The starting design is a 69-residue minibinder that lays its second and third helices against a mostly helical patch of its target, a DsbA-like thioredoxin domain-containing protein from candidate phyla bacteria. Helix 2 runs along the target's Asp56 to Gln68, while helix 3 meets its Leu90 to Leu101.

Target sequence: MEVDSVLDIAVNKVFTIYQKARARDFIDLYFIIKKYKFNLEDLIKKAKIKFDWHIDSIQLGSQFFKAQGVKDFPRMIVKEGRKGWQKFFLDEAKALEKKILN

Starting binder: SNMSRRMQRRIIRKAKEVVDSGLSIEMKLAELLDLFHIAKSYPADDPKTKSVVRLLKRNLRSAMKELNQ

Co-folded model of the target and the binder:
Amino acid sequence: MEVDSVLDIAVNKVFTIYQKARARDFIDLYFIIKKYKFNLEDLIKKAKIKFDWHIDSIQLGSQFFKAQGVKDFPRMIVKEGRKGWQKFFLDEAKALEKKILN
Amino acid sequence: SNMSRRMQRRIIRKAKEVVDSGLSIEMKLAELLDLFHIAKSYPADDPKTKSVVRLLKRNLRSAMKELNQ
């Protein structure tokens, strides 16, 4: 029950990130994924289904690259920086682009 | 509807500005993907669409090579 609620929160965060790239949302999603051992690609599939396929993979890849440049985190989450959540979404952006350019 | 010649030139111009900018490689990739998404919204069989998509793919591949260095 609690895990199912957190899963839905994580799926909603994918759509939130799709709409606007904010450091808070990337950081939140990263730690939810790590704590509950979710799979980001599965969350993306679930988000596409929940939000009626309005999530385009090209745009999502663009948003994930933006994780590297978001600037609204310096005072909030200093120590989780480039090695953690930013690298995580960079790696996914690369994976999405490979599929797009295929 | 088909891409206008004006829109084609605008996308090409913006792509060049992004490539030549001082943006980080990740932000260049983001901006090029946004342009790619716009270009893909036009009919795939239109020669202007094909030309722009081909250009953007070259730029995306070049930027990815730089990112992986």

Each candidate makes one edit to the template, meaning the best design so far. All structures and changes in binding are computed, and none has been confirmed by measurement.

The first candidate changes the binder's leucine 33 to tyrosine. The leucine sits in helix 2, against the target's Ile58, Ser62 and Phe65. This variant is predicted to be a weaker binder than the template, and it has no reliable placement on the target. A rigid ring with a polar tip may fit poorly among these largely nonpolar neighbors.

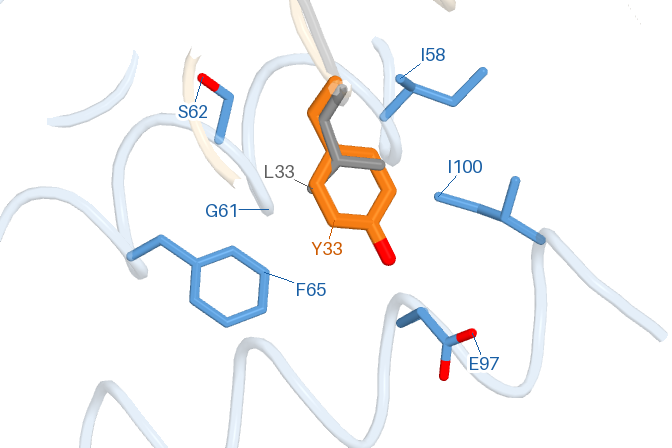
Leucine 33 to tyrosine near the target's Ile58, Ser62 and Phe65, with the old side chain gray, the new one orange and target residues blue. The close-ups each come from a single predicted structure, whose polar contacts are dashed; the text follows the consensus of the predictions, so the two can differ.

Next door, aspartate 34 goes to phenylalanine. The aspartate hydrogen-bonds to the target's Ser62 and forms a salt bridge with its Lys66. After the edit, the binder is expected to bind more loosely, and its position becomes uncertain. Phenylalanine can make neither polar interaction, which probably explains the loss.

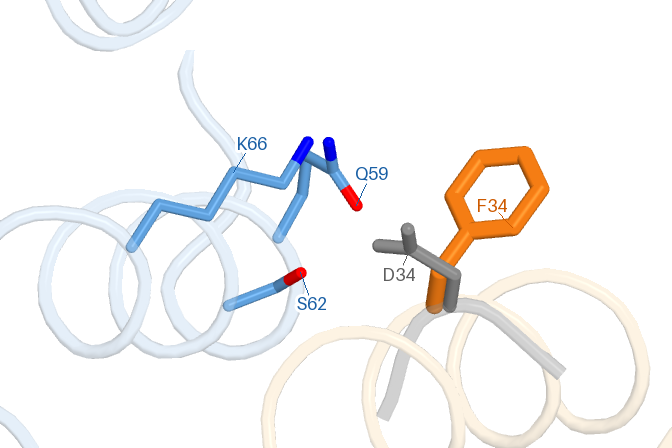
Aspartate 34 to phenylalanine, with the target's Gln59, Ser62 and Lys66.

Another candidate takes leucine 29 to valine, at a helix 2 position that rests on the target's Phe65. With valine, the modelled binder holds the target less tightly and settles into no clear arrangement. Leucine's shape may matter here: valine is shorter and could fall short of the ring.

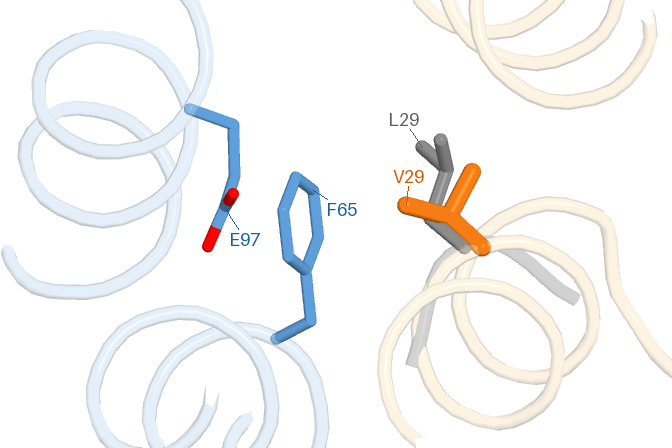
Leucine 29 to valine, with the target's Phe65 and Glu97.

On helix 3, the edit is leucine 67 to valine. The leucine lies against the target's Leu90 and Lys94. The prediction is a weaker binder, without a dependable docking position. Valine keeps the nonpolar character but may lack the reach to cover Leu90 and the hydrocarbon stem of the lysine.

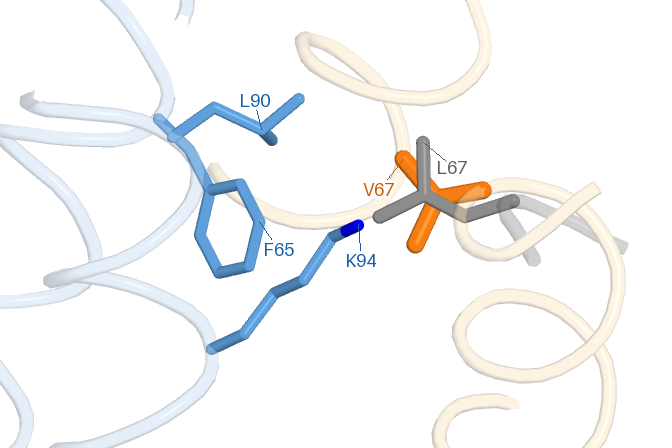
Leucine 67 to valine, with the target's Phe65, Leu90 and Lys94.

Earlier in that helix, leucine 60 goes to arginine, replacing a side chain that touches the target's Glu97 and Leu101. Binding is expected to loosen, and the model cannot place the binder with confidence. Although arginine could in principle pair with Glu97, nonpolar packing seems to be worth more here.

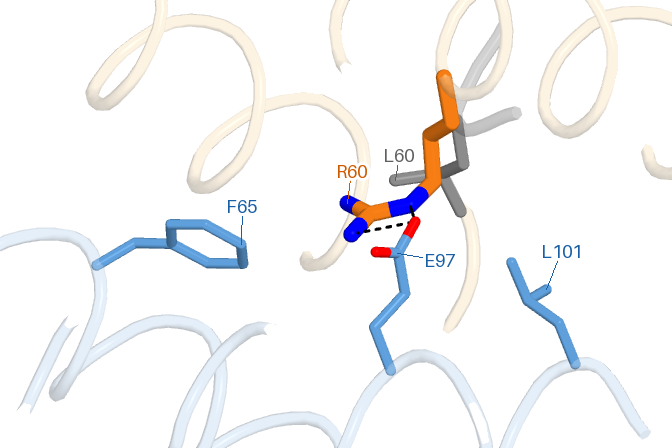
Leucine 60 to arginine, with the target's Phe65, Glu97 and Leu101.

Back on helix 2 comes methionine 27 to asparagine. The methionine lies along the target's Lys66. With this edit, the binder is predicted to bind less tightly, in no well-defined orientation. Short, polar asparagine is probably a poor cover for the lysine's stem, and it is also less favorable in a helix.

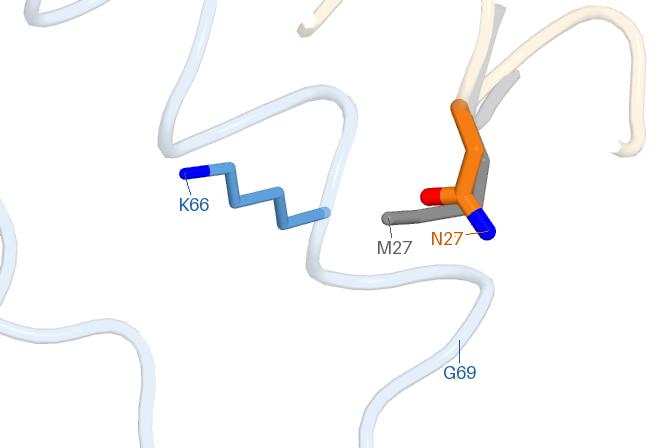
Methionine 27 to asparagine, with the target's Lys66 and Gly69.

The neighboring edit is glutamate 26 to alanine, where the glutamate leans on the target's Gln68. This candidate is computed to be about as effective a binder as the template, which stays unchanged. Alanine still touches Gln68, and small packing gains and losses appear around the binder's Leu33, His37, Lys57 and Met64. The glutamate's charge and length seem to contribute little.

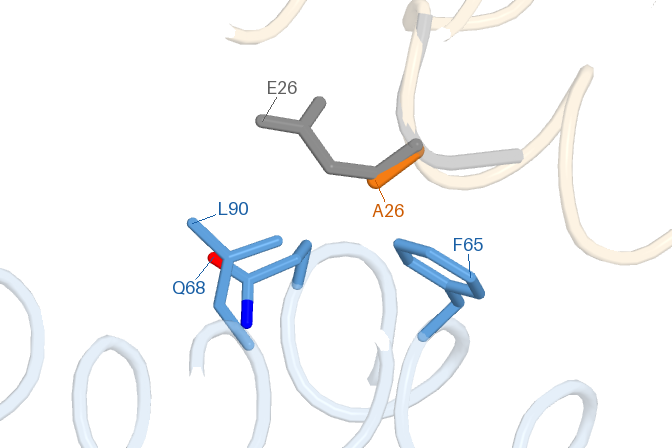
Glutamate 26 to alanine, with the target's Phe65, Gln68 and Leu90.

Returning to the contact with the target's Phe65, a candidate changes leucine 29 to phenylalanine. The binder is then expected to bind more loosely, and no trustworthy complex emerges. Two aromatic rings can pack well together, but since valine also lost ground, this site seems particular about both size and shape.

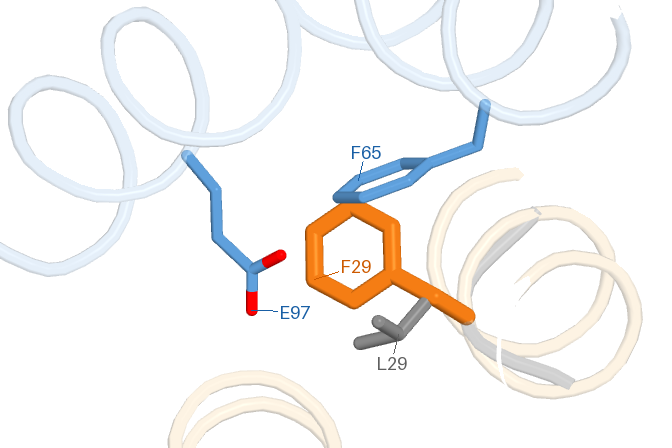
Leucine 29 to phenylalanine, overlaid on the template's pose, with the target's Phe65 and Glu97.

Next is leucine 67 to arginine, again at the spot facing the target's Leu90 and Lys94. The model has this binder attaching less tightly and leaves its placement unresolved. Arginine has the length that valine lacked, but it would bring a positive charge close to Lys94 and disturb a nonpolar contact.

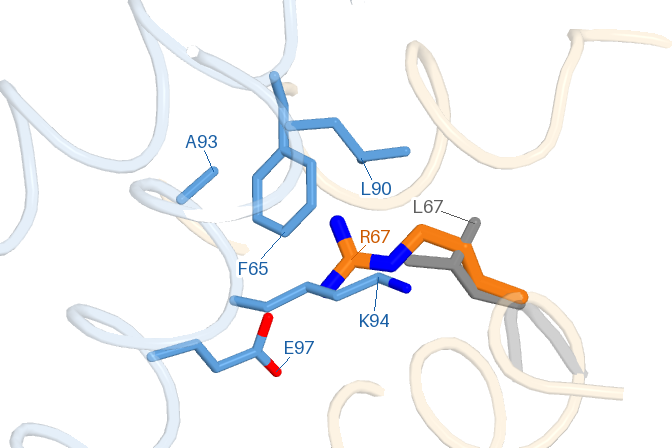
Leucine 67 to arginine, overlaid on the template's pose, with the target's Leu90, Lys94 and Glu97.

In helix 2, phenylalanine 36 goes to glutamate. The ring sits against the target's Ile58 and Ile100. This variant is a weaker binder in the prediction, with no convincing fit to the target. A carboxylate beside two isoleucines would likely give up water without finding a polar partner.

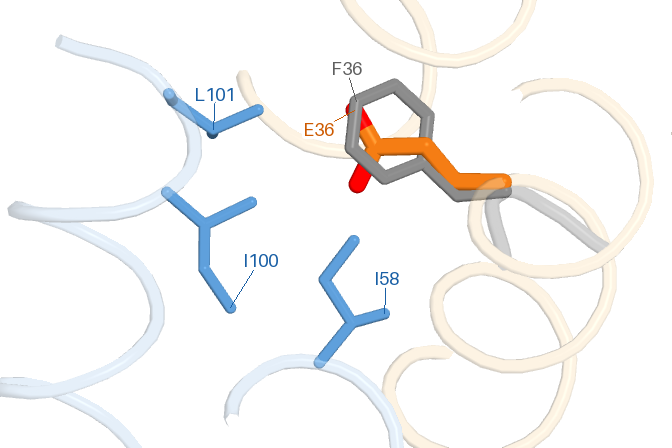
Phenylalanine 36 to glutamate, overlaid on the template's pose, with the target's Ile58, Ile100 and Leu101.

Then comes alanine 30 to aspartate. The alanine nestles against the target's Ser62 and Lys66, and its backbone hydrogen-bonds to that serine. Looser binding is predicted, and the binder's position is left in doubt. The helices approach closely here, so there is probably too little room for a larger, charged group, even with a lysine nearby.

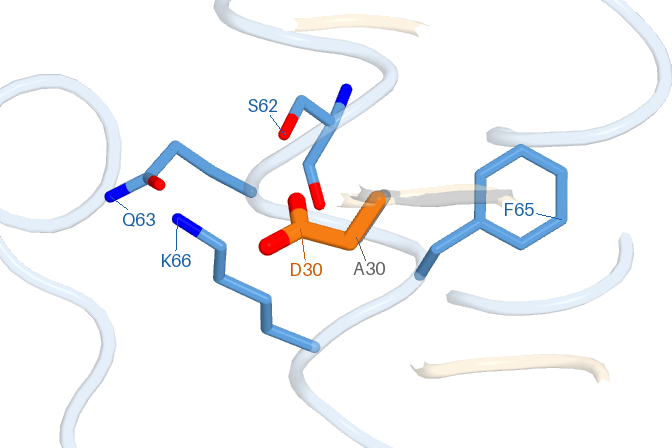
Alanine 30 to aspartate, overlaid on the template's pose, with the target's Ser62, Phe65 and Lys66.

Another candidate changes leucine 60 to isoleucine, at the helix 3 contact with the target's Glu97 and Leu101. With isoleucine, the binder is predicted to bind more tightly, and this design becomes the template.

The new side chain packs against the target's Ile100 instead. Along helix 2, the binder's Asp34 gains a hydrogen bond to the target's Gln59, and its Glu26 and Leu33 pick up Phe65 and Glu97, respectively. Some contacts go, including those from the binder's Lys57 and Arg61 to the side chain and backbone, respectively, of Leu101. Unlike arginine, isoleucine keeps the site nonpolar, and its different branching may let both helices seat better.

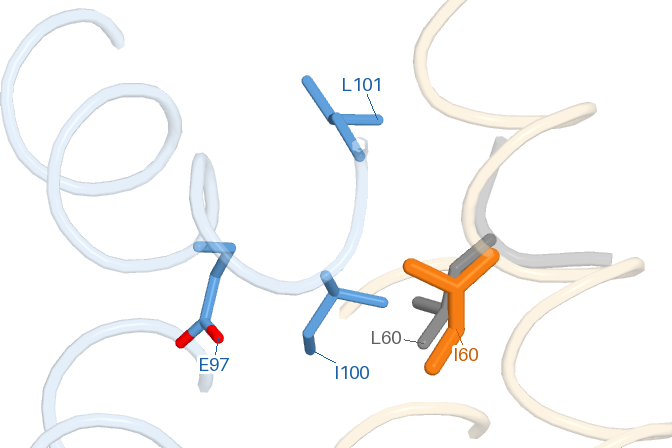
Leucine 60 to isoleucine, with the target's Glu97, Ile100 and Leu101.

With Ile60 in place, arginine 61 goes to tyrosine. In this template, the arginine hydrogen-bonds to the backbone of the target's Ile100 and lies against Leu101. The variant is predicted to be a much weaker binder, and it cannot be positioned reliably. A stiff ring probably cannot mimic the way a long, flexible, positive side chain reaches the end of the target's helix.

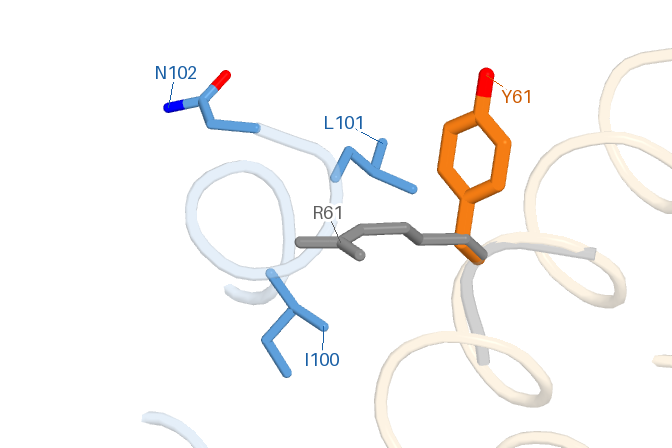
Arginine 61 to tyrosine, overlaid on the template's pose, with the target's Ile100, Leu101 and Asn102.

The next edit is leucine 67 to histidine. The leucine now touches the target's Phe65 as well as Leu90 and Lys94. After the edit, the binder is expected to bind far more loosely, with no settled orientation. Histidine is flat and polar, and together with valine and arginine it suggests that this site needs both leucine's reach and its nonpolar surface.

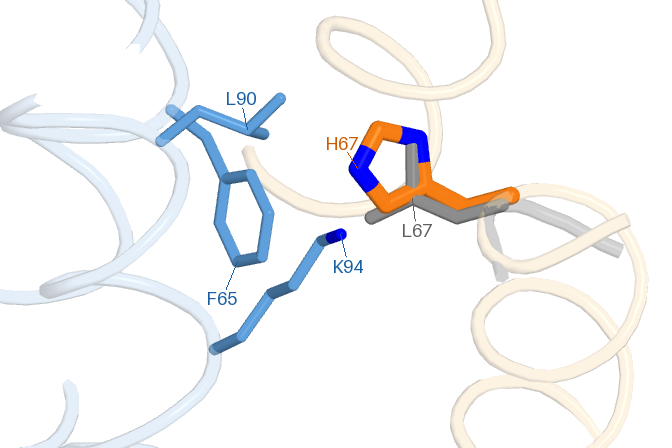
Leucine 67 to histidine, overlaid on the template's pose, with the target's Phe65, Leu90 and Lys94.

On helix 2, leucine 29 goes to tryptophan, once more opposite the target's Phe65. The modelled binder holds on much less tightly, and its docking is uncertain. Tryptophan likely crowds the interface. With one smaller and two larger replacements all faring worse, leucine looks closely matched to the available space.

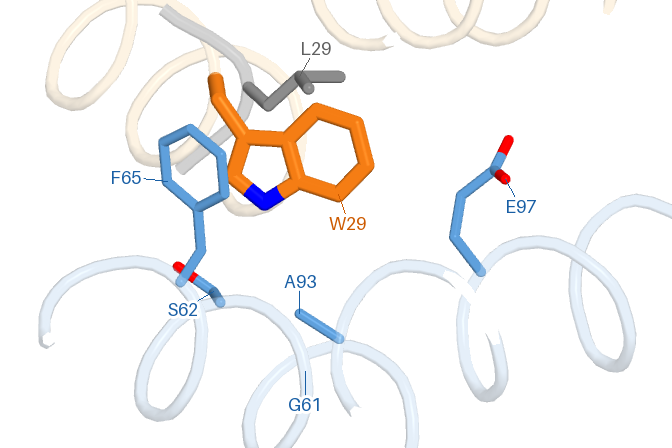
Leucine 29 to tryptophan, with the target's Gly61, Ser62 and Phe65.

Now glutamate 26 goes to proline. In the current template, the glutamate touches the target's Phe65 and Gln68. This candidate is computed to be a stronger binder, and it takes over as the template.

Proline keeps Gln68 and trades Phe65 for Leu90. Elsewhere, the binder's Ile60 gains the target's Leu101, Arg61 shifts its hydrogen bond from the backbone of Ile100 to that of Leu101, and Met64 loses Phe65. Proline disrupts the middle of a helix but is often comfortable near the start, as it is here. Since alanine was neutral, the gain probably comes from the ring's packing or rigidity, more than from removing the charge.

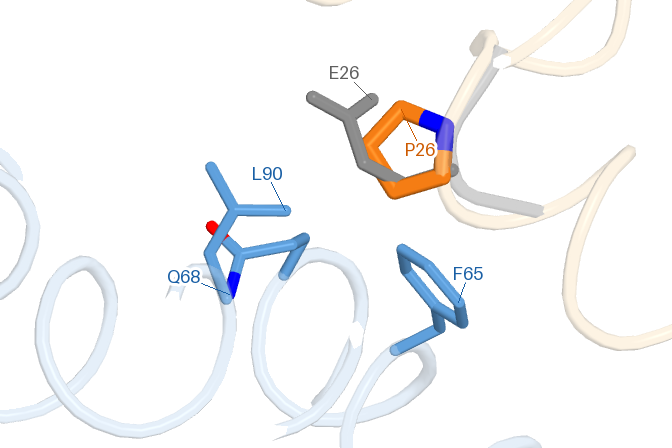
Glutamate 26 to proline, with the target's Phe65, Gln68 and Leu90.

On the template carrying Pro26 and Ile60, phenylalanine 36 goes to leucine. The ring at this point contacts the target's Ile58, Ile100 and Leu101. After the edit, the binder is predicted to bind much more tightly, and the edit is carried forward.

Leucine itself touches only Ile58, and the binder's Arg61 loses its hydrogen bond to the target's backbone. However, the binder's Leu33 now reaches the target's Gly61 and Ile100, and its Lys40 meets Ile58. A smaller side chain may let helix 2 settle closer, while preserving the nonpolar character that glutamate lacked.

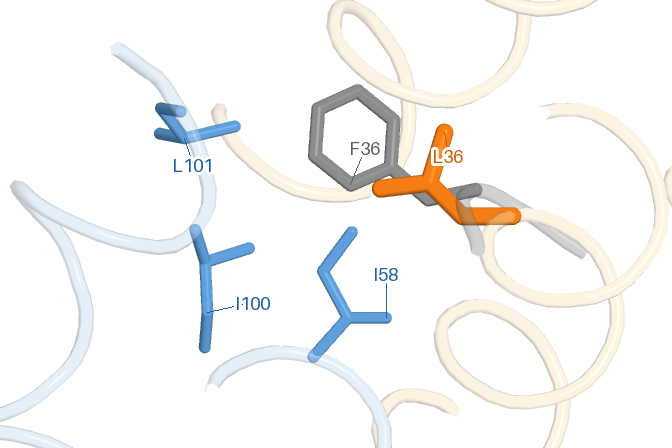
Phenylalanine 36 to leucine, with the target's Ile58, Ile100 and Leu101.

One position along, histidine 37 goes to glutamine. The histidine hydrogen-bonds to the target's Asp56 and Gln59 and also packs against the latter. With glutamine, the binder is modelled to bind about as tightly, so the template keeps histidine. Glutamine preserves these interactions and adds a contact with Ile58, suggesting that either polar side chain can do the job.

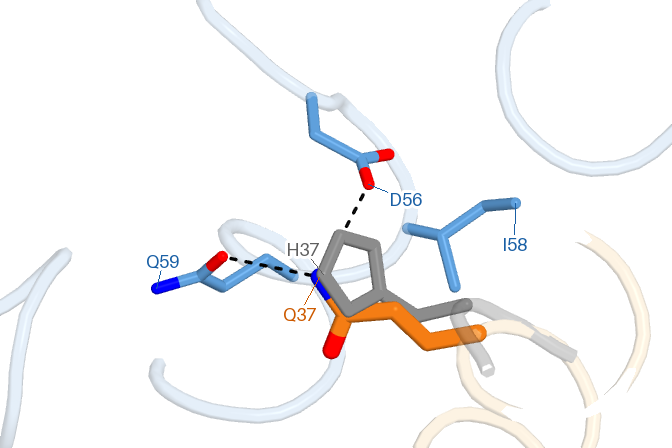
Histidine 37 to glutamine, with the target's Asp56, Ile58 and Gln59.

The best design overall therefore carries three edits: leucine 60 to isoleucine, glutamate 26 to proline and phenylalanine 36 to leucine. Its interface is modelled with confidence, and it is predicted to bind far better than the starting design.

Final binder: SNMSRRMQRRIIRKAKEVVDSGLSIPMKLAELLDLLHIAKSYPADDPKTKSVVRLLKRNIRSAMKELNQ

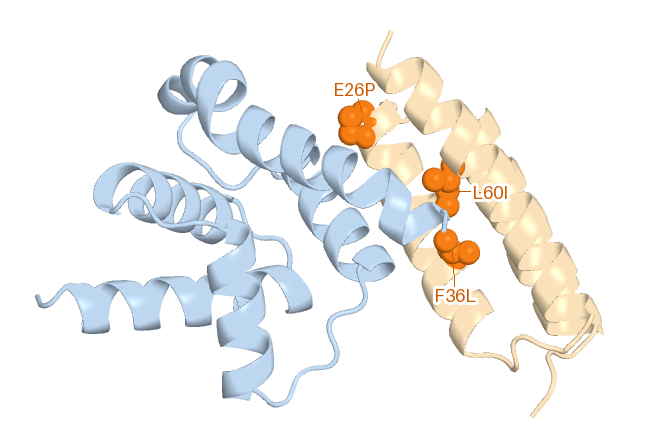
The final complex, with the target pale blue, the binder pale orange and the side chains that differ from the start as orange spheres.

For this target, the predictions favor a core of medium-sized aliphatic side chains. The binder's Leu29, Leu33 and Leu67 gather around the target's Phe65, with Leu33 also reaching Ile58 and Ile100, and Leu67 covering Leu90 and Lys94. Leucine is preferred at binder position 36, against Ile58, and isoleucine at 60, against Leu101. Small Ala30 suits the close approach to Ser62, Met27 covers Lys66, and proline fits at 26, beside Gln68 and Leu90.

Around that core, the predictions favor aspartate at binder position 34 for the target's Ser62 and Lys66, and histidine or glutamine at 37 for Asp56 and Gln59. Arginine is preferred to tyrosine at 61, although its hydrogen bond does not persist in the final model. They argue against aromatic rings at 29, 33, 34 and 36, charged or polar replacements at 27, 30, 36, 60 and 67, and shortening leucine to valine at 29 or 67. A close fit appears to matter more to this surface than a bigger side chain.